Target, frataxin from Ordospora (possibly a single domain of it): MKQETEGMVSKVLYHKLANNALEALSERLDDEFIDAEQDYKDGNLQVKIQDIGEYVFNKQPYTMQIWASSPVTGPRKFDINRDGWTDSRSGVSLQSYIDRELEQIKMKQKRTSNGQ

Starting nanobody (VHH): QVQLVESGGGLVQAGGSLRLSCAASGRTFILKVMGWFRQAPGKEREFVAAIRLGFGSTYYADSVKGRFTISRDNAKNTVYLQMNSLKPEDTAVYYCAAKRRLRIDWLPEEANYWGQGTQVTVSS

This is the structural model for those sequences.
């Protein structure tokens, strides 16, 4: 009962923080890719970037995580803690993760744009 | 191509309410934000309210916060502006606007599409 009670309080906070994180990711990707198609429904954010593929970020309330599927680097799971969202395996922050993803995408788009 | 058509304007007494509608048609899937601007005679067009069509998050100008509510019906490609506690200062032509960027706090020049406007007149 103790862990379930703490989980219930944490789950309210989890949903608030996860919703904020998904909206921030959506805005960040929109700033970088004006023509990207985005769809958000029921805690699932899909972002289709032309010539790159589709990102999926979804809430996982059972484990209190955000799961990410990258068309560039594959799947990742992020835990929420006092320092924010961090990769379950590496501890890399969600912000550092997306920074690295964007860098890789920009490198691919630069190569495609130059056509050489 | 996207077309925006406003409706619901009119004459109302101070303290009254009106509900504006803006129906989008055409290639609506490219739209990320819809909102409302207004322009009173002799003044510049000013931001009123906006809503993200996906997330449903909203933003309001300070002058209307607490009195106006923006909402959406994505199945109808329509946004609404519920205007309560109307004041004579709310008298203006109200324009629906839409854009392809997710940024919700925006200037008129950032809009990609505009409606023709609907007159709201609040009498004392």
């Amino acid at each position: 009962m103790k862990q379930e009670t703490e989980g219930m309080v944490s789950k309210v906070l989890y949903h608030k923080l996860a919703n904020n994180a998904l909206e921030a990711l959506s805005e960040r990707l929109d700033d970088e890719f004006i023509d990207a198609e985005q769809d958000y429904k029921d805690g699932n954010l899909q972002v289709k970037i032309q010539d790159i593929g589709e990102y999926v970020f979804n809430k996982q309330p059972y484990t209190m995580q955000i799961w990410a599927s990258s068309p560039v680097t594959g799947p990742r799971k992020f835990d929420i803690n006092r320092d924010g969202w961090t990769d379950s395996r590496s501890g890399v922050s969600l912000q550092s993760y997306i920074d690295r993803e964007l860098e890789q995408i920009k490198m691919k788009q630069k190569r495609t744009s130059n056509g050489q | 191509q996207v077309q925006l058509v406003e409706s619901g304007g009119g004459l109302v007494q101070a303290g009254g309410s009106l509900r504006l509608s803006c129906a989008a048609s055409g290639r609506t899937f490219i739209l990320k934000v819809m909102g409302w601007f207004r322009q009173a005679p002799g003044k510049e067009r000013e931001f009123v309210a906006a809503i993200r069509l996906g997330f449903g998050s909203t933003y309001y100008a300070d002058s209307v916060k607490g009195r106006f509510t923006i909402s959406r019906d994505n199945a109808k490609n329509t946004v609404y502006l519920q205007m309560n506690s109307l004041k004579p200062e709310d008298t203006a032509v109200y324009y629906c606007a839409a854009k392809r960027r997710l940024r919700i706090d925006w200037l008129p020049e950032e809009a990609n599409y505009w409606g023709q406007g609907t007159q709201v007149t609040v009498s004392s």

The site on the target runs from a helix (N19, L22, E23, S26, E27, D30, D31) through a loop (F33 to A36) into strands (E37 to Y40, and L45). Numbering is sequential along each chain and follows no antibody scheme. Every structure and every effect on binding here is a computed estimate, and none has been measured.

At the start, the binder's CDR1 pairs K32 with target D30. In CDR2, R52 forms salt bridges with target E23 and E27, S57 hydrogen-bonds to E23, and F55 lies against L22, E23, S26 and Y40. In CDR3, R101 and L102 both meet target D30. Substitutions always refer to the binder.

The first mutant combines R52→K and G54→S in CDR2, and its predicted engagement of the target improves on the starting design. Lysine keeps the salt bridges to target E23 and E27, while serine, like glycine, only grazes Y40. Binder R101 loses its salt bridge to D30. The contacts do not explain the gain, and neither substitution can be credited alone. Both are carried forward.

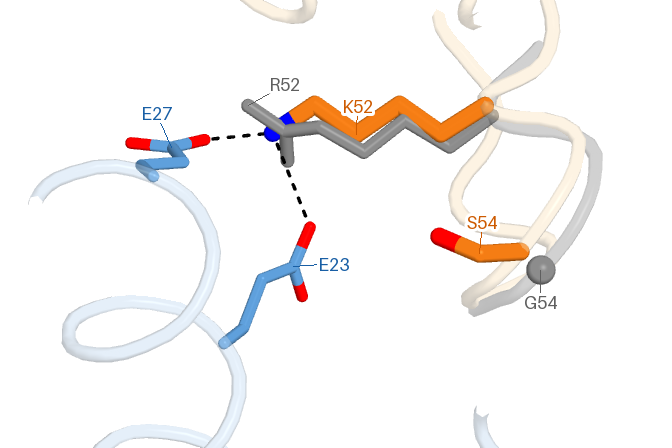
R52→K and G54→S near target E23 and E27, with old side chains in gray, new ones in orange and target residues in blue. In every panel, a dashed line is a polar contact in that particular model; the description keeps to bonds found in a majority of the models.

R101→N, in CDR3, is predicted to reduce affinity relative to the best design so far. Asparagine still rests on target I34 but lacks the hydrogen bond that arginine makes to the D31 backbone. Binder K32 gains a bond to the A36 backbone, while R103 loses its salt bridge with D31. A long, positive side chain probably suits this acidic helix end better.

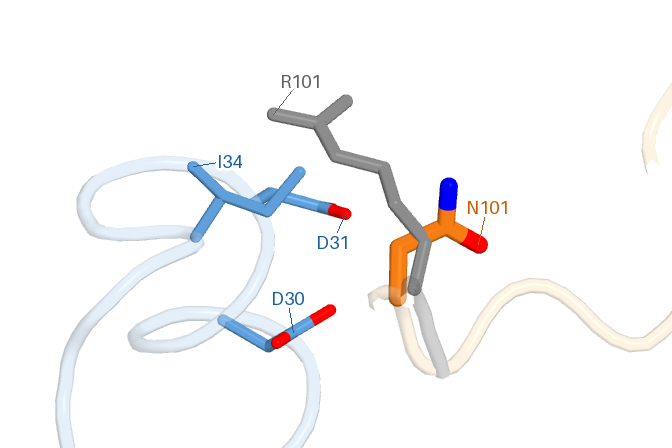
R101→N with target D30, D31 and I34.

K52→N leaves the binder's modelled hold on the target much looser. Lysine bridges target E23 and E27, whereas the asparagine mutant cannot be placed with confidence. A short, neutral amide presumably has neither the reach nor the charge to serve these glutamates.

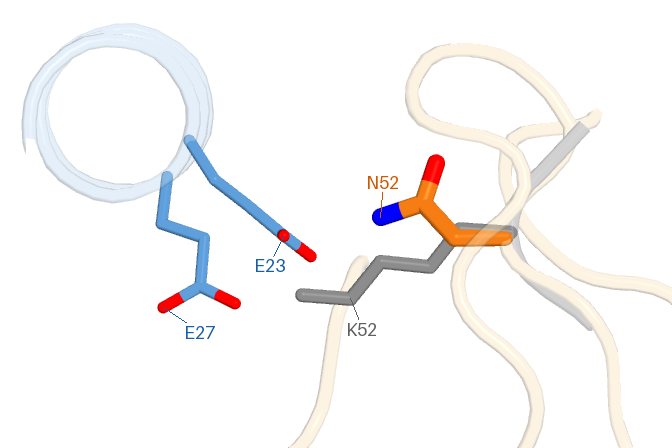
K52→N laid onto the earlier pose, with target E23 and E27.

With F55→E, in CDR2, predicted engagement falls far below the best design so far. The phenyl ring covers target L22, E23, S26, Y40 and L45, and with glutamate no reliable binding mode emerges. A carboxylate is likely a poor fit for a largely nonpolar patch bordered by E23.

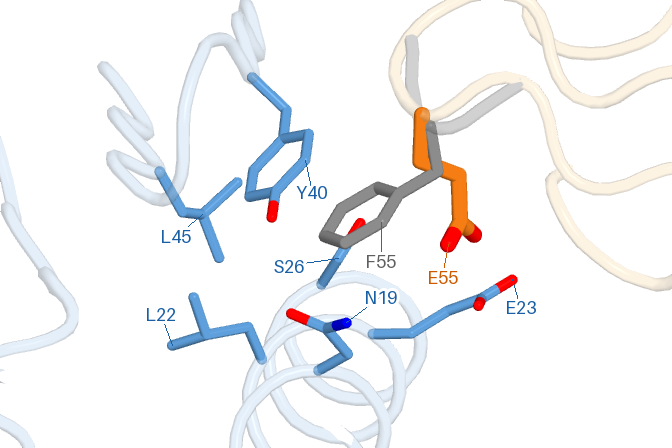
F55→E laid onto the earlier pose, with target N19, L22, E23, S26, Y40 and L45.

F55→I comes out as affinity-reducing in the prediction. Isoleucine keeps contact with target E23 and Y40 but gives up L22, S26 and L45, and a new hydrogen bond from binder Y59 to E23 does not compensate. Nonpolar character seems enough to preserve a pose, while covering the patch takes something larger.

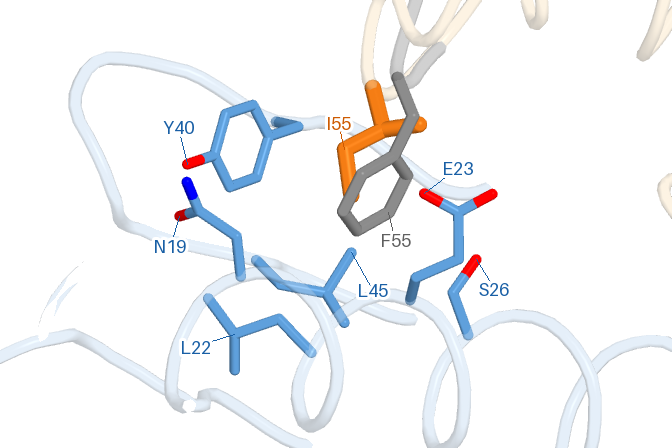
F55→I with target N19, L22, E23, S26, Y40 and L45.

Together, S57→V in CDR2 and R100→D in CDR3 loosen the predicted hold greatly, and the model finds no convincing placement. Valine lacks the hydroxyl that bonds to target E23, and aspartate puts a negative charge where arginine pairs with D35. Either change could be responsible.

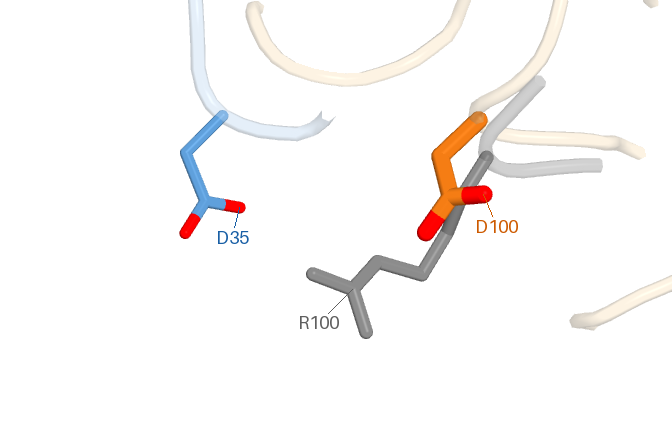
R100→D with target D35.

The computed effect of F55→N is a large drop in engagement, with the binder's position left uncertain. Asparagine is uncharged, so the glutamate result is probably more than repulsion. The patch around target L22, Y40 and L45 appears to need nonpolar bulk.

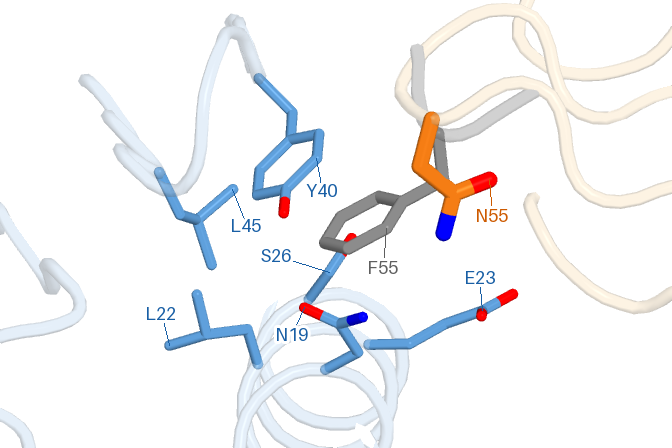
F55→N laid onto the earlier pose, with target N19, L22, E23, S26, Y40 and L45.

The pair S57→Y and L102→I is expected to lower affinity. Tyrosine leans on target E23 without serine's hydrogen bond. In CDR3, isoleucine keeps leucine's contacts with S26 and D30, including the backbone hydrogen bond, and adds E27. Binder R100 also reaches I34, and R103 pairs with E27. The lost bond to E23 may outweigh these additions, but the two substitutions are not separated.

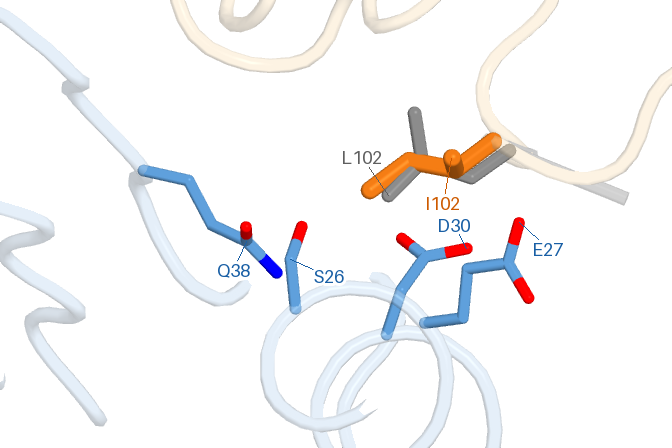
L102→I with target S26, E27, D30 and Q38.

F29→S, in CDR1, makes the modelled hold tighter than in the best design so far. Phenylalanine has no lasting contact, whereas serine sits against target E37 and hydrogen-bonds to it. Binder I30 now meets D35, K32 bonds to the A36 backbone, and S54 bonds to the Q38 backbone. Replacing the ring with a polar side chain seems to let the binder settle along the target's loop and strand. S29 is carried forward.

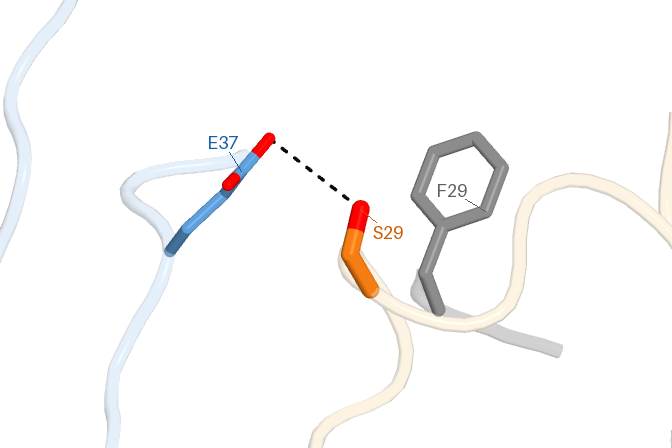
F29→S with target E37.

For D105→E, in CDR3, predicted engagement is reduced. Neither acid touches the target consistently, yet binder S29 loses its hydrogen bond to E37. Any effect is presumably indirect, and the contacts do not show how it arises.

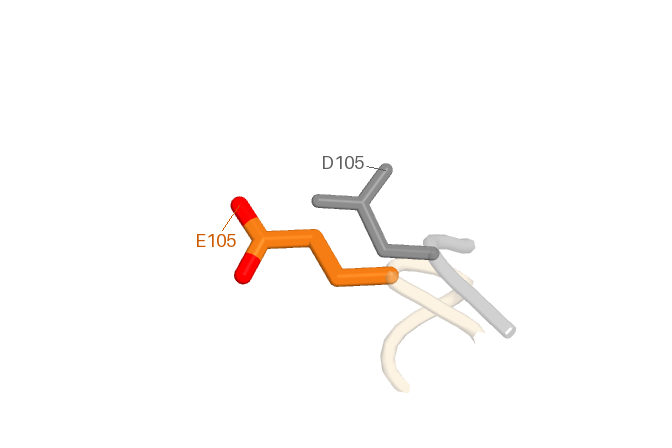
D105→E, with no target residue close enough to be drawn.

The mutant with S29→N and L102→N is predicted to be affinity-reducing. N29 only brushes target E37, and the contacts of binder I30 with D35, K32 with A36 and S54 with Q38 all disappear. N102 keeps the backbone bond to D30, stays against E27 and D30, and hydrogen-bonds to S26, while K52 gains contact with E23. The losses undo what came with S29, which points toward position 29 without clearing N102.

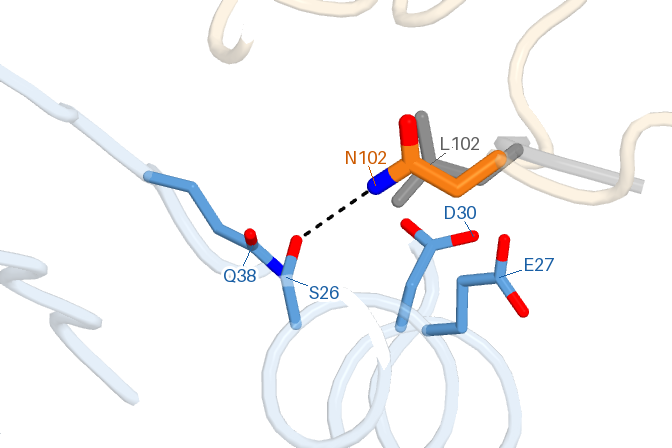
L102→N with target S26, E27, D30 and Q38.

S54→E weakens the computed grip on the target. Serine's hydrogen bond to the Q38 backbone gives way to a carboxylate close to target D39. Binder S29 and I30 lose E37 and D35, although Y59 gains a bond to E23. Repulsion from D39 plausibly pushes this side of the binder away.

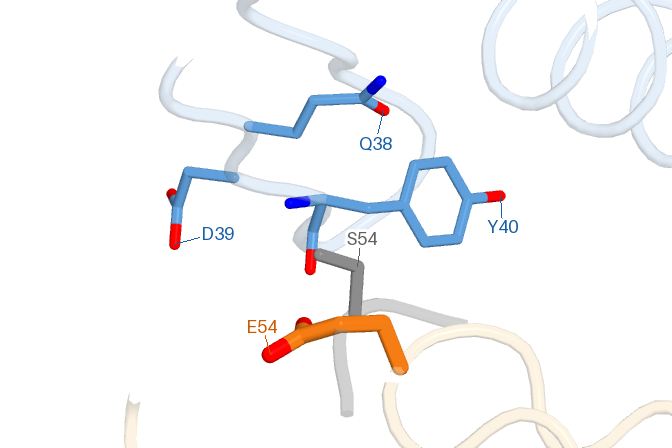
S54→E with target Q38, D39 and Y40.

K52→R with S54→G restores the original CDR2, and predicted engagement drops below the best design so far. Arginine still bridges target E23 and E27, but glycine makes no bond to the Q38 backbone and merely skims Y40. Binder S29 and I30 again lose their partners. This agrees with the first mutant in favoring K52 and S54 as a pair.

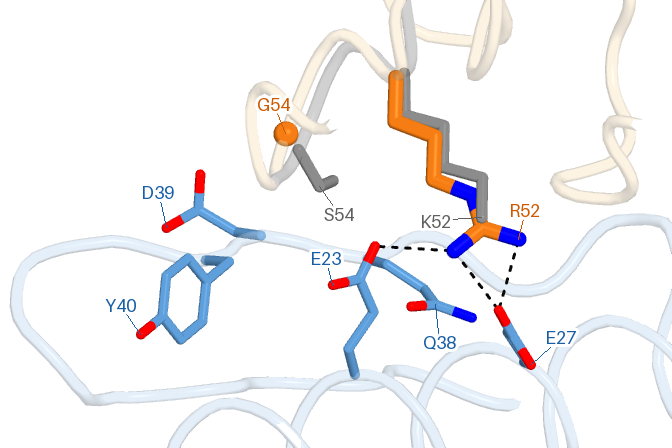
K52→R and S54→G with target E23, E27, Q38, D39 and Y40.

I30→Y in CDR1 together with F55→K is predicted to reduce affinity sharply, leaving no dependable pose. The mutant replaces both the isoleucine against target D35 and the ring over L22, Y40 and L45. The other polar residues tried at 55 suggest that lysine could account for this, so little can be said about tyrosine at 30.

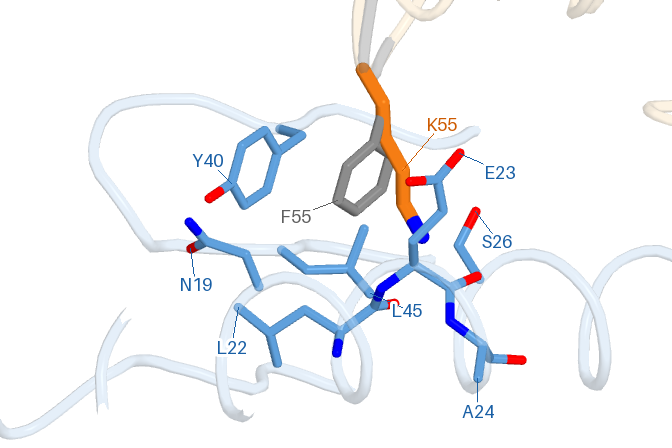
F55→K laid onto the earlier pose, with target N19, L22, E23, A24, S26, Y40 and L45.

S29→K leaves the predicted hold tighter. Lysine lies against target E37 without serine's hydrogen bond, and binder K32 gains contact with Q38. That hydrogen bond is evidently dispensable. Positive charge near the acidic loop and strand may help, although no salt bridge appears at 29. K29 is carried forward.

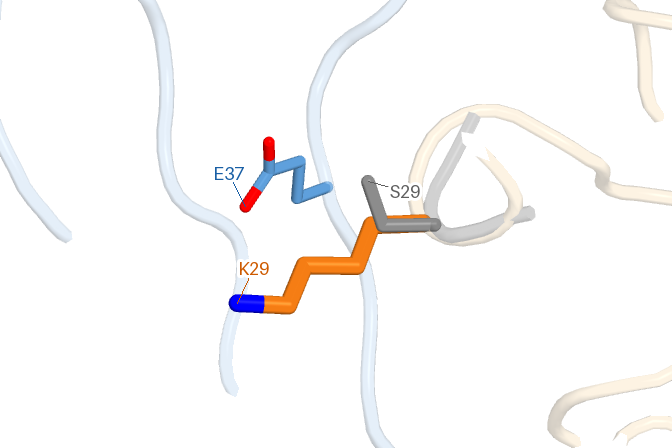
S29→K with target E37.

With I30→K and S54→P, modelled engagement is far below the best design so far. K30 turns isoleucine's contact with target D35 into a salt bridge, but binder K32 loses Q38. Proline, like serine in this design, touches the strand only lightly. The contacts hardly explain so large a drop. Proline may distort CDR2, or position 30 may prefer a nonpolar residue.

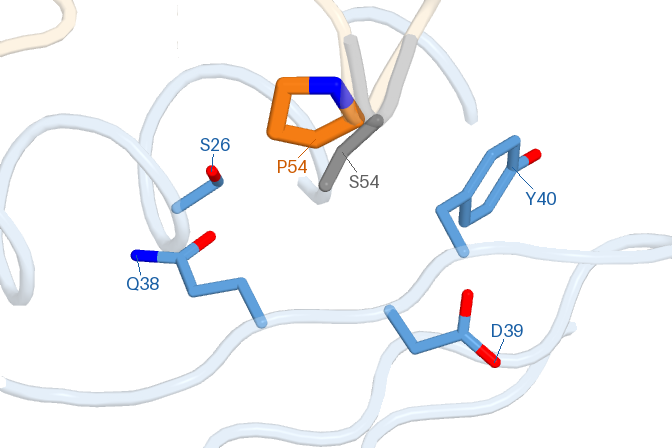
S54→P with target S26, Q38, D39 and Y40.

The best design overall carries F29→K, R52→K and G54→S. It is predicted to bind far better than the start, with moderate confidence in its interface.

Final sequence: QVQLVESGGGLVQAGGSLRLSCAASGRTKILKVMGWFRQAPGKEREFVAAIKLSFGSTYYADSVKGRFTISRDNAKNTVYLQMNSLKPEDTAVYYCAAKRRLRIDWLPEEANYWGQGTQVTVSS

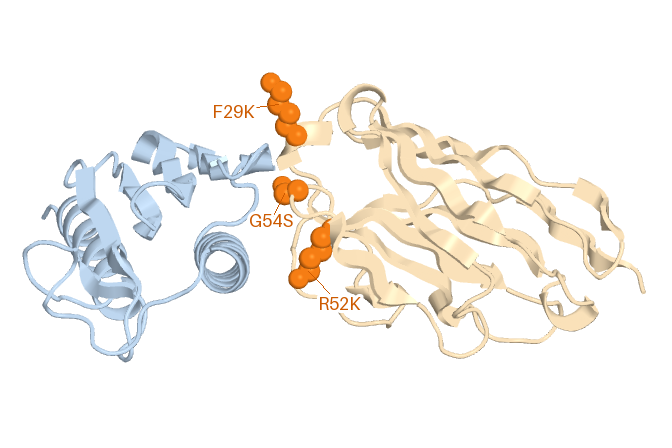
The final complex, with the target in pale blue, the binder in pale orange and side chains that differ from the start as orange spheres.

For this target, the predictions favor a large nonpolar anchor surrounded by well-placed positive charges. Binder position 55 is best as phenylalanine, covering target L22, Y40 and L45. Position 52 needs a long basic side chain for E23 and E27, with lysine preferred when paired with serine at 54. Position 29 does best with lysine against E37, followed by serine, and arginine is preferred to asparagine at 101, beside I34.

The modelled interface also rests on binder K32 pairing with target D30, R100 pairing with D35, the S57 hydroxyl bonding to E23, I30 against D35, and L102 against the helix with its backbone bonded to D30. K32 is never varied and the others change only in pairs, so their individual importance is less certain.

The predictions argue against polar or smaller residues at 55, a short neutral residue at 52, and an acid at 54 next to target D39. Aspartate at 100 and proline at 54 are suspect, though neither is tested alone. An added salt bridge or hydrogen bond does not guarantee a better predicted design, and even a conservative change away from the contacts, such as D105→E, can set it back.